Designing a minibinder against azurin

A histidine set in a loop, among mostly hydrophobic neighbours, was the landmark of this site on azurin from Gammaproteobacteria. Azurin is a small copper protein that carries electrons.

Target sequence: MKQMLKVAIALSFFAWGSLTQAACSFDLEVGDYLKFSAADMTVEKSCESITVNLKHTGQLPAKIMGHNWVLSKNADVQALATEGMSAGLVADYVPPGDARVVAFSEVIGGGESTSLTFSTASLTVGEGYTFFCSFPGHSYSMRGAFNVNS

Starting binder, 77 residues: MEEIIEYAVENSGYKDPEEVRKAYRRAKKDGDPFILQKEAPDSKEGAVGISALTRIAFAPDDEEEEEYEEEYEEALR

This is the structural model for those sequences.
């Protein structure tokens, strides 16, 4: 009786925790290809903050097949990707201190993971946002719509 | 360089190394890295190659090319 009750409580906690995480936290996979595991993302502004967990399931090192997650307005993607190349891997291919960058993760390679958390305070409902990988040569293929709902 | 070009053509949508060389020269001439990516690769070999060419064309340092080729050899063996 005690063992069965404890097991039922533990299962309830797992179930509740899973449902809560799906609303404001996202798990993305990348690999030895120019793809994110998701084509687009939709967040609620009511989340107040968003967590993106990036996992590289490939084999190639960060210097060769590195990936990050960078968020900007649609109009800024090409300029940020191009200028990010000059910033170099030491800056995660993101121009340091650039106000056009809403959020970014570090560059990771095969077998690595990274996480970022950022506020929704700067996001505007109805504005067009894009997430992309800024590693040289990746941003044309590795991008998706980032939708902000109210 | 020639090994990187050959690697870039593998399943990349380019039909031969000279087509890659033409795209590379145009991307540098026009200052437009997206010319190299207009034919998206569907293999990791093609992805590595296009990525390497983009770094070489728009990276600030010649030493990066030589060091990259050493890492290419290690990573793909």
């Amino acid at each position: 009786m005690k063992q069965m009750l404890k097991v039922a409580i533990a299962l309830s906690f797992f179930a509740w925790g899973s449902l809560t995480q799906a609303a404001c936290s996202f798990d993305l996979e990348v690999g030895d290809y120019l793809k994110f595991s998701a084509a687009d993302m939709t967040v609620e502004k009511s989340c107040e903050s968003i967590t993106v967990n990036l996992k590289h399931t490939g084999q190639l090192p960060a210097k060769i097949m590195g990936h990050n997650w960078v968020l900007s307005k649609n109009a800024d993607v090409q300029a940020l990707a191009t200028e990010g190349m000059s910033a170099g891997l030491v800056a995660d291919y993101v121009p340091p201190g650039d106000a056009r960058v809403v959020a970014f993760s570090e560059v990771i390679g095969g077998g690595e993971s990274t996480s970022l958390t950022f506020s929704t305070a700067s996001l505007t409902v109805g504005e067009g946002y894009t997430f992309f990988c800024s590693f040289p040569g990746h941003s044309y293929s590795m991008r998706g719509a980032f939708n902000v709902n109210s | 360089m020639e090994e990187i070009i050959e690697y870039a053509v593998e399943n990349s949508g380019y039909k031969d190394p000279e087509e890659v060389r033409k795209a590379y020269r145009r991307a540098k001439k026009d200052g437009d890295p997206f010319i190299l990516q207009k034919e998206a690769p569907d293999s990791k070999e093609g992805a590595v190659g296009i990525s390497a060419l983009t770094r070489i064309a728009f990276a600030p340092d010649d030493e990066e090319e030589e060091e990259y080729e050493e890492e290419y050899e290690e990573a793909l063996r």

That histidine, His138, belonged to the target loop running from Phe135 to Tyr140. Around it lay the target's Leu34, Ile64, Met65 and Met85, along with the charged Asp32 and Lys63. The binder approached mainly through helices 3, 4 and 5. Each design was made from the best one so far, called the parent, and compared with it. All structures and binding effects described here were inferred by computation, and none was observed in an experiment.

1. Phe34Tyr+Lys38Gln was predicted to bind far more tightly than the starting binder. On binder helix 3, Phe34 had rested against the target's Gln78, Ala81 and Tyr140. Tyrosine kept the packing on Gln78 and Tyr140 and added hydrogen bonds to the target's Ser139 and Arg143. Binder Gln38 only grazed Tyr140, where lysine had made no lasting contact. The new hydroxyl was a plausible source of the gain, though the replacements were not separated. This design became the parent.

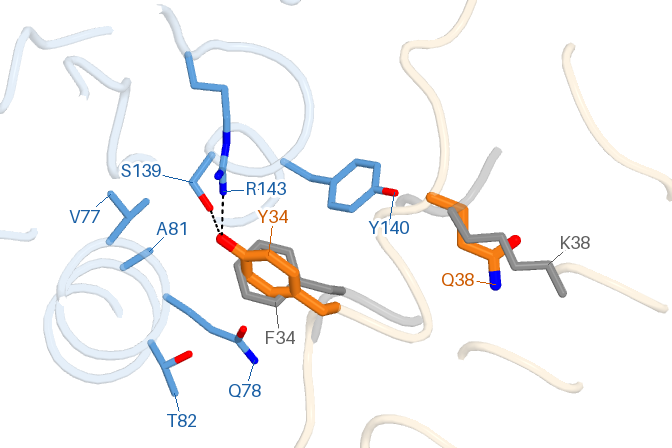
Phe34Tyr+Lys38Gln near target Gln78, Ser139, Tyr140 and Arg143, with old side chains gray, new ones orange and target residues blue. Dashes in these pictures mark polar contacts in a single prediction; the text follows the consensus of the predictions, so the two can differ.

2. For Gln37Glu+Asp42Lys+Lys44Glu, the predicted strength of binding shrank sharply. Binder Gln37 had packed on the target's Gly137 and Tyr140, whereas glutamate touched only Gly137, hydrogen-bonding to its backbone. On helix 4, binder Lys44 had lain against the target's Asp32, Tyr33 and Leu60. Glutamate kept only Asp32, bringing like charges together. Binder Lys42 made no lasting contact. The lost packing or the repulsion may have contributed, and the parent stayed.

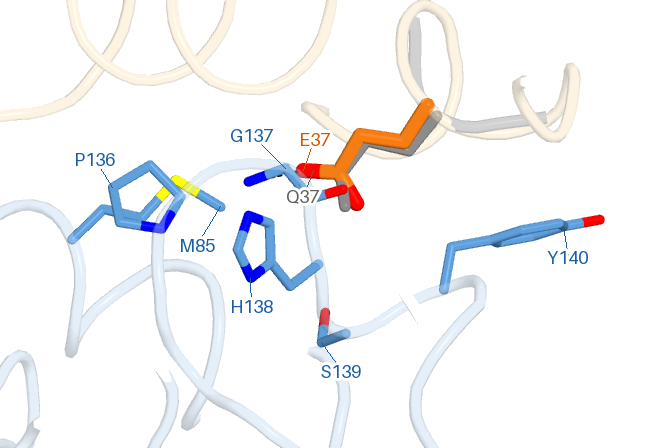
Gln37Glu beside target Gly137 and Tyr140.

3. Gln37Asn+Ala40Ile+Phe58Tyr engaged the target far less strongly than the parent in the model. The binder's shorter Asn37 still reached target Tyr140 and hydrogen-bonded to the Gly137 backbone. In the following binder loop, Ile40 lost alanine's light touch on target Leu34 and Ser141. Binder Tyr58 sat on target Met85, as phenylalanine had. These modest changes did not explain so large a drop.

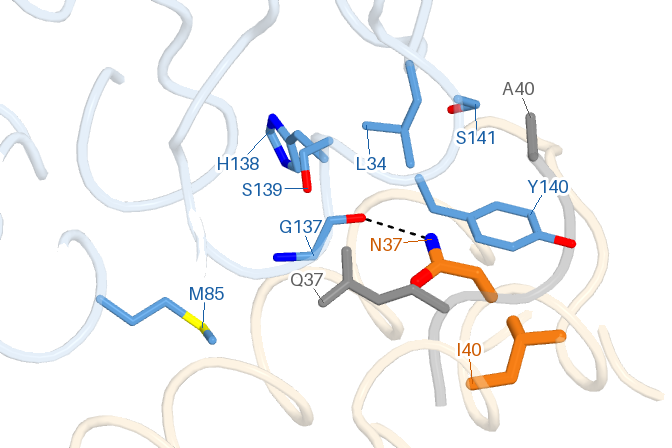
Gln37Asn+Ala40Ile with target Leu34, Gly137, Tyr140 and Ser141.

4. With Ser43Asp+Ser51Thr+Glu71Leu, computed affinity decreased relative to the parent. On binder helix 4, Thr51 preserved serine's hydrogen bond to target His138 and added packing on Phe135 and His138. On helix 5, Leu71 lay against target Lys63 and Ile64, as glutamate had. Binder Asp43 brushed the target's Asp32, a possibly unfavorable pairing of acids. Elsewhere, the binder's Pro41, Val48 and Thr54 each lost some packing. The design was set aside.

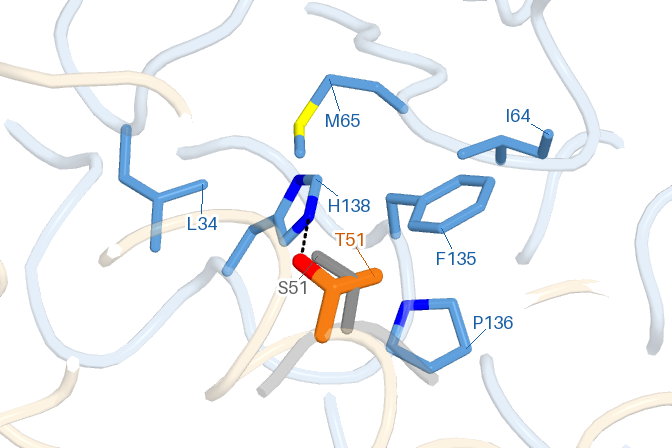
Ser51Thr beside target Phe135 and His138.

5. Asp32Leu+Asp42Phe+Arg55Ser was predicted to be strongly affinity-reducing. Binder Arg55, on helix 4, had packed on target Pro136, but the small serine only skimmed Lys63 and Phe135. The binder's new Leu32 hardly met the target, and its Phe42 found no stable partner. The whole pose shifted, and binder Tyr34 lost its hold on target Gln78 and Ser139. Removing bulk at position 55 may have helped unseat it.

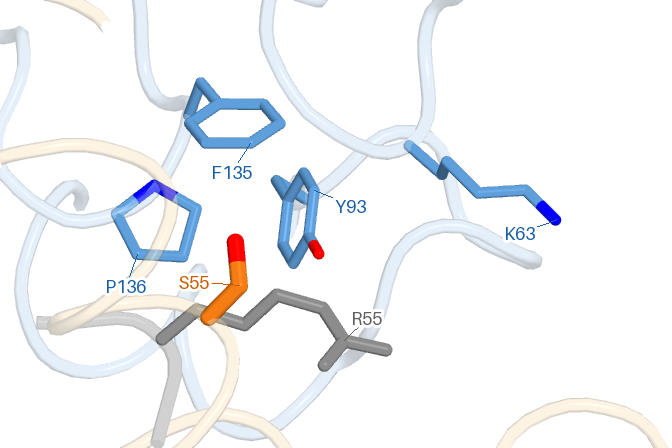
Arg55Ser near target Lys63, Phe135 and Pro136.

6. Gln37Ser+Ser51Asp+Phe58Tyr was likely a far looser binder than the parent, by prediction. In the parent, these binder positions had met the target's Gly137 and Tyr140, His138, and Met85, respectively. No reliable pose emerged, so the new contacts could not be read. Placing a charged aspartate against a largely nonpolar patch was one possible cost.

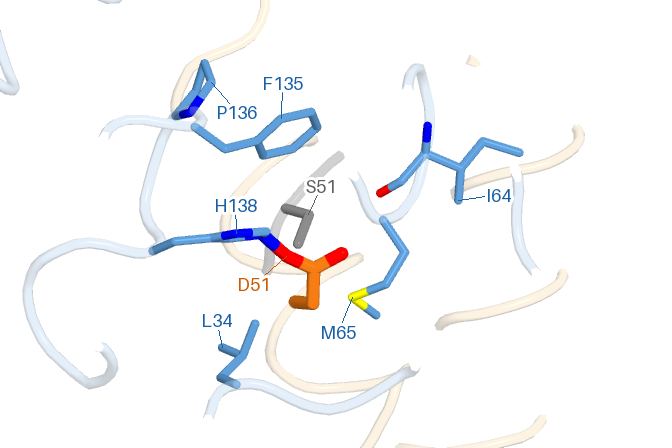
Ser51Asp with target Met65, Phe135 and His138.

7. For Ala40Thr+Ser51Pro+Tyr72Gln, modelled binding weakened greatly. Binder Pro51 packed on target Gly137 and His138 but had no hydroxyl to keep the hydrogen bond to the histidine. Proline also lacks the backbone NH that a helix needs, so it may have strained helix 4. Binder Thr40 made no lasting contact, and Gln72, like the tyrosine before it, only grazed target Ile64.

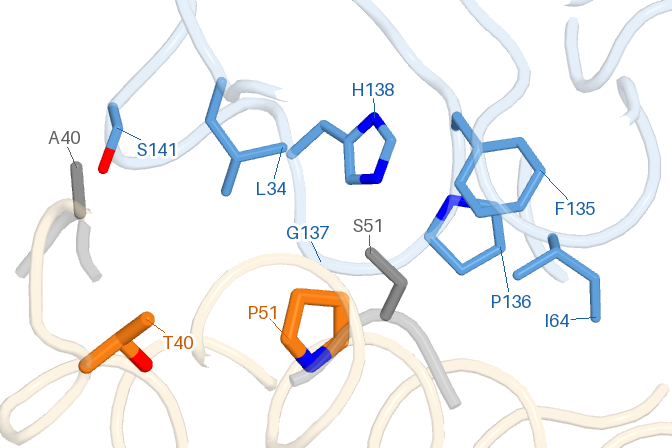
Ser51Pro+Ala40Thr near target Leu34, Gly137, His138 and Ser141.

8. Tyr34Phe+Ser43Asp+Arg55Glu was computed to engage the target far less strongly than the parent. Restoring phenylalanine at binder position 34 recovered packing on target Ala81 but gave up the hydrogen bonds to Ser139 and Arg143. Binder Glu55 stayed on target Pro136 and hydrogen-bonded to Tyr93, while Asp43 had no stable contact. The result agreed with design 1 in suggesting that the tyrosine hydroxyl mattered, although two other replacements came along.

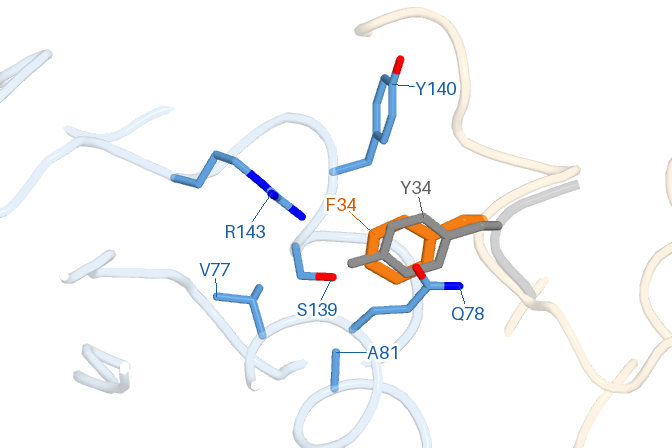
Tyr34Phe among target Gln78, Ala81, Ser139, Tyr140 and Arg143.

9. With Gln37Glu+Glu71Leu, predicted affinity fell far below the parent's. Binder Glu37 retained glutamine's packing on target Gly137 and Tyr140 and hydrogen-bonded to their backbones. Binder Leu71 remained on target Lys63 and Ile64. Neither local change explained the fall. Farther away, binder Pro60 left target Ser86 and Gly88, and binder Tyr68 left Ile64.

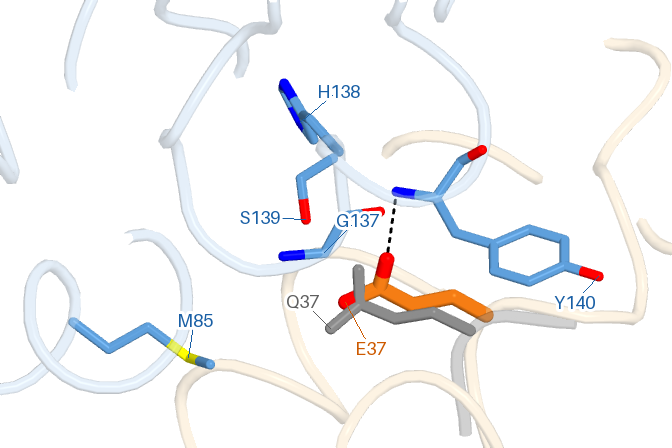
Gln37Glu against target Gly137 and Tyr140.

10. Glu39Gln+Phe58Leu+Ala75Leu was modelled as strongly affinity-reducing. Binder Leu58 still packed on target Met85, and Leu75 on target Ile64, while Gln39 lost a faint touch on Tyr140. Leucine may have covered the methionine less well than a flat ring did. The binder's Pro60 and Tyr68 also lost their packing again, leaving the cause uncertain.

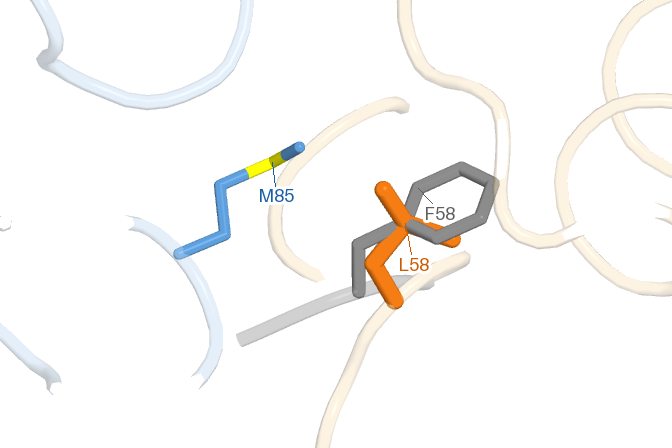
Phe58Leu beside target Met85.

11. Ser51Glu+Ala59Val+Tyr68Phe was expected to bind far more loosely than the parent. Binder Glu51 kept the hydrogen bond to target His138 and packed on Met65, Phe135 and His138. That meant holding a charge among nonpolar groups, probably at the cost of shedding water, so more contact need not have been a benefit. Binder Phe68 lost tyrosine's contact with target Ile64, and Val59 stayed marginal.

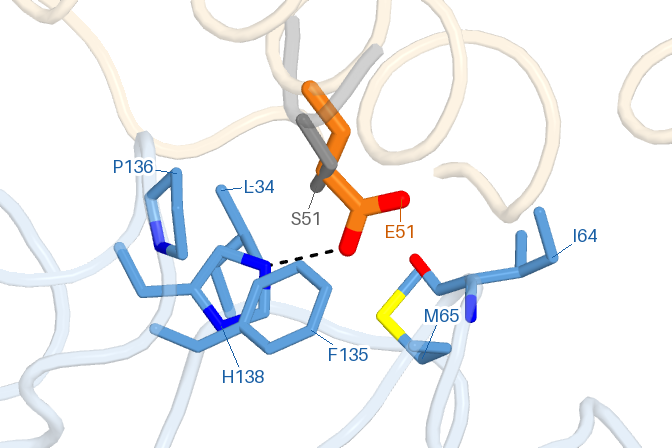
Ser51Glu among target Met65, Phe135 and His138.

12. For Gln37Glu+Lys44Glu, the computed strength of binding dropped steeply. Binder Glu37 again packed on target Gly137 and Tyr140 and bonded to their backbones. Binder Glu44 faced the target's Asp32 and gave up lysine's packing on Tyr33 and Leu60. This resembled design 2 and showed that its Asp42Lys was not needed for a loss on this parent.

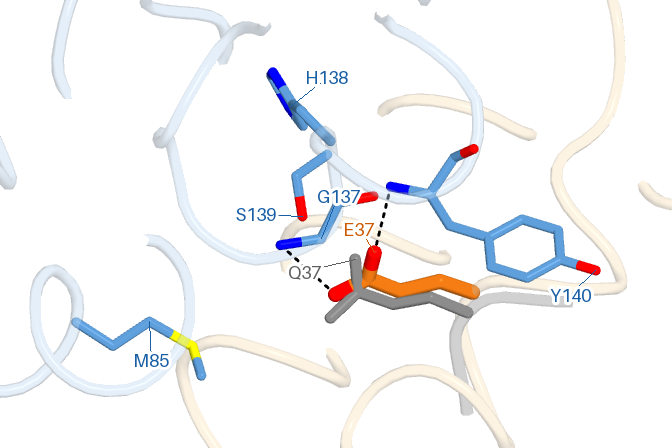
Gln37Glu with target Gly137, Ser139 and Tyr140.

13. Gln38Glu+Thr54Pro+Phe58Tyr engaged the target far more weakly than the parent in the prediction. Binder Pro54 kept threonine's contacts with target Pro136 and Gly137 but lost Met85, and it may have distorted helix 4. Binder Tyr58 stayed on Met85, and Glu38 remained at the fringe of target Tyr140. The design 1 parent was retained.

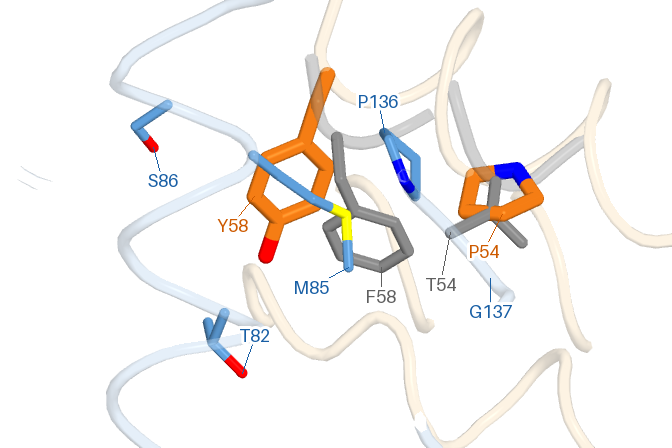
Thr54Pro+Phe58Tyr near target Met85, Pro136 and Gly137.

14. With Gln37Glu+Gly49Ala+Arg55Met, predicted affinity increased relative to the parent. Binder Met55 packed on target Phe135 as well as Pro136, which arginine had already reached. A long, uncharged side chain plausibly suited this nonpolar surface near the target's positive Lys63. Binder Ala49 had no lasting contact but may have steadied helix 4. Binder Glu37 kept its packing and bonded to the target's Tyr140 backbone, so it was acceptable in this company despite the earlier losses. All three replacements passed into the new parent.

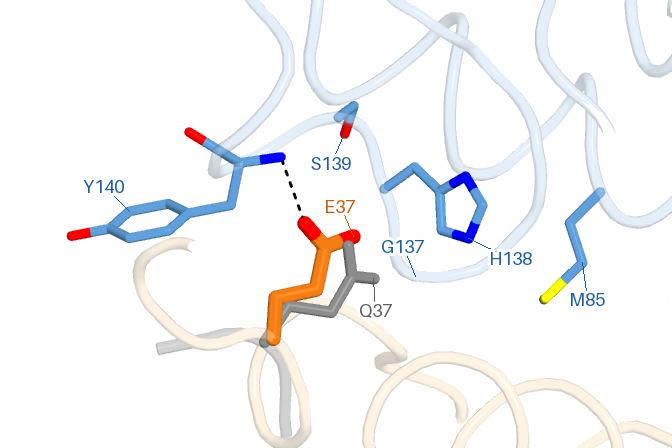
Gln37Glu alongside target Gly137, His138 and Tyr140.

15. Pro33Thr+Thr54Phe+Tyr72Arg was predicted to reduce affinity severely. In the parent, binder Pro33 had packed on target Thr82 and Met85, and Thr54 on Pro136 and Gly137. Binder Tyr72 had lain on target Ile64 and hydrogen-bonded to its backbone. The design gave no dependable pose. Crowding by Phe54, or repulsion between Arg72 and target Lys63, could only be guessed at.

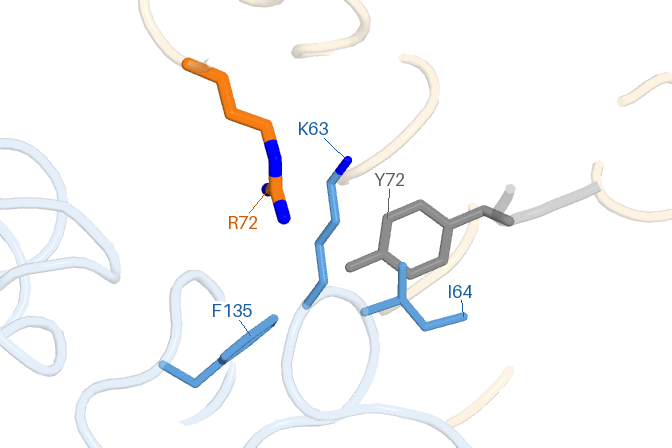
Tyr72Arg, laid onto the parent's pose, near target Lys63, Ile64 and Phe135.

16. Ser51Thr+Asp61Ser+Glu71Leu was likely a tighter binder than the parent, according to the model. Binder Thr51 kept the hydrogen bond to target His138 and added packing on Phe135 and His138, as its extra methyl group allowed. Binder Leu71 held target Ile64 but gave up glutamate's salt bridge to Lys63, while binder Lys44 gained one to target Asp32. Binder Ser61 made no lasting contact. Thr51 and Leu71 had also appeared in design 4, so the different outcome probably reflected the new parent or the third replacement. This design became the parent.

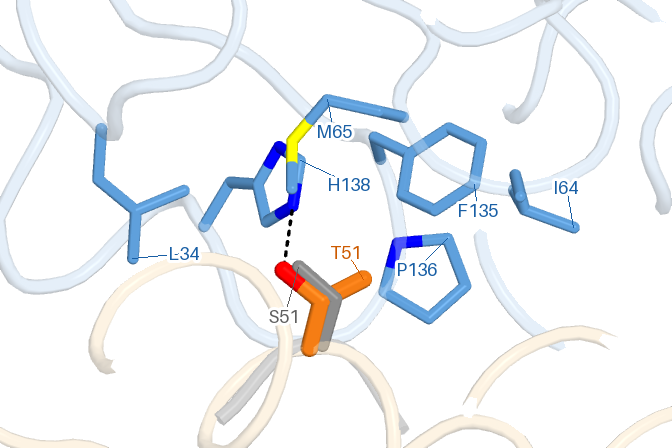
Ser51Thr against target Phe135, Pro136 and His138.

17. For Tyr34Leu+Ala40Gln+Leu71Phe, the predicted strength of binding shrank. Binder Leu34 kept only target Gln78, losing the packing on Tyr140 and the hydrogen bonds to Ser139 and Arg143. Binder Gln40 gave up alanine's packing on the target's Leu34 and Lys35, while Phe71 reached target Lys63 as well as Ile64. Removing the tyrosine had again accompanied a loss, and the parent stayed.

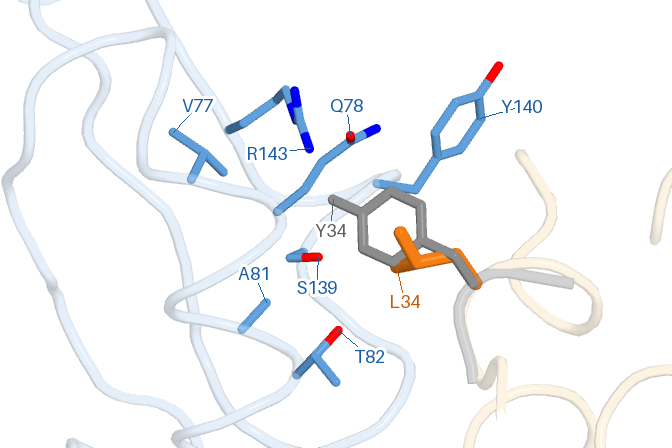
Tyr34Leu with target Gln78, Ser139, Tyr140 and Arg143.

18. Lys44Glu+Ile50Leu+Asp62Glu was computed to engage the target more strongly than the parent. Binder Glu44 traded a salt bridge with target Asp32 for a like-charge pairing and lost Tyr33 and Leu60. Binder Leu50 lost isoleucine's contact with the target's Leu34, and Glu62 had no stable partner. These changes did not explain the gain. New hydrogen bonds, from binder Gln38 to target Tyr140 and from the binder's Pro41 backbone to target Tyr33, may have compensated. The replacements were kept.

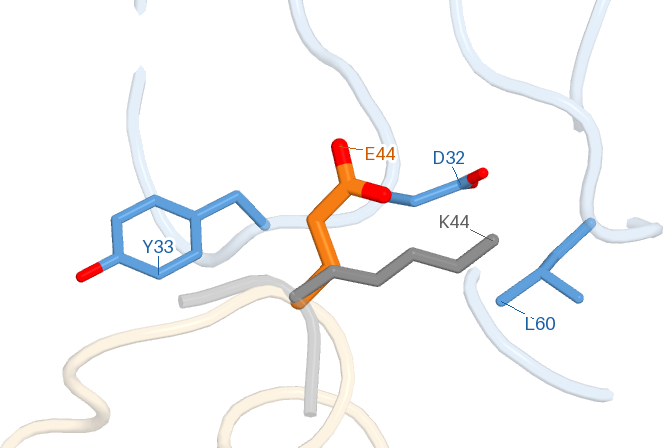
Lys44Glu near target Asp32, Tyr33 and Leu60.

Design 18 was the best overall, combining the replacements of designs 1, 14, 16 and 18. Its interface was modelled with confidence, and it was predicted to bind far better than the start.

Final binder: MEEIIEYAVENSGYKDPEEVRKAYRRAKKDGDPYILEQEAPDSEEGAVALTALTMIAFAPSEEEEEEYEELYEEALR

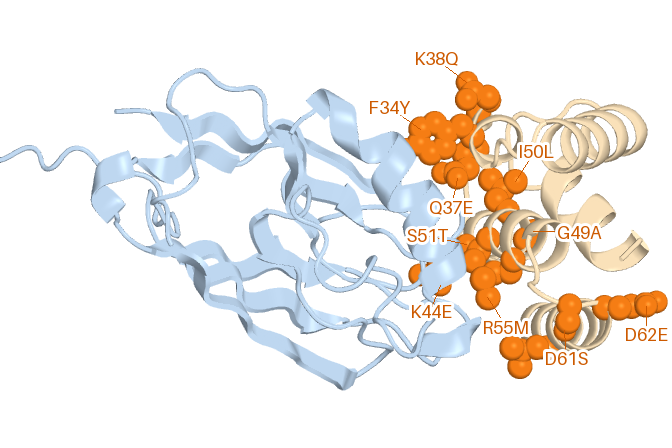
The final complex, with the target pale blue, the binder pale orange and side chains that differ from the start as orange spheres.

Since replacements always came in groups, the preferences of this target remained inferences. The predictions most consistently favored tyrosine at binder position 34, with its ring on target Gln78 and Tyr140 and hydrogen bonds to Ser139 and Arg143. They favored a small hydroxyl-bearing residue, threonine or serine, at position 51 to meet target His138. Glutamine or glutamate at position 37 and Thr54 lay along the same target loop, with the uncharged Met55 covering Phe135 and Pro136.

Around this core, the favored design used mostly nonpolar packing. Binder Pro33 and Phe58 covered target Met85, Ala47 met target Tyr33 and Leu34, Val48 met Met65, and Leu71, Tyr72 and Ala75 surrounded target Ile64. Salt bridges at the rim appeared dispensable, and Glu37, Glu44 and Leu71 each occurred in both gains and losses, so they needed judging in context. The predictions went against designs that removed Tyr34, put an acid at position 51, placed proline in helix 4, shortened residue 37 or replaced Phe58.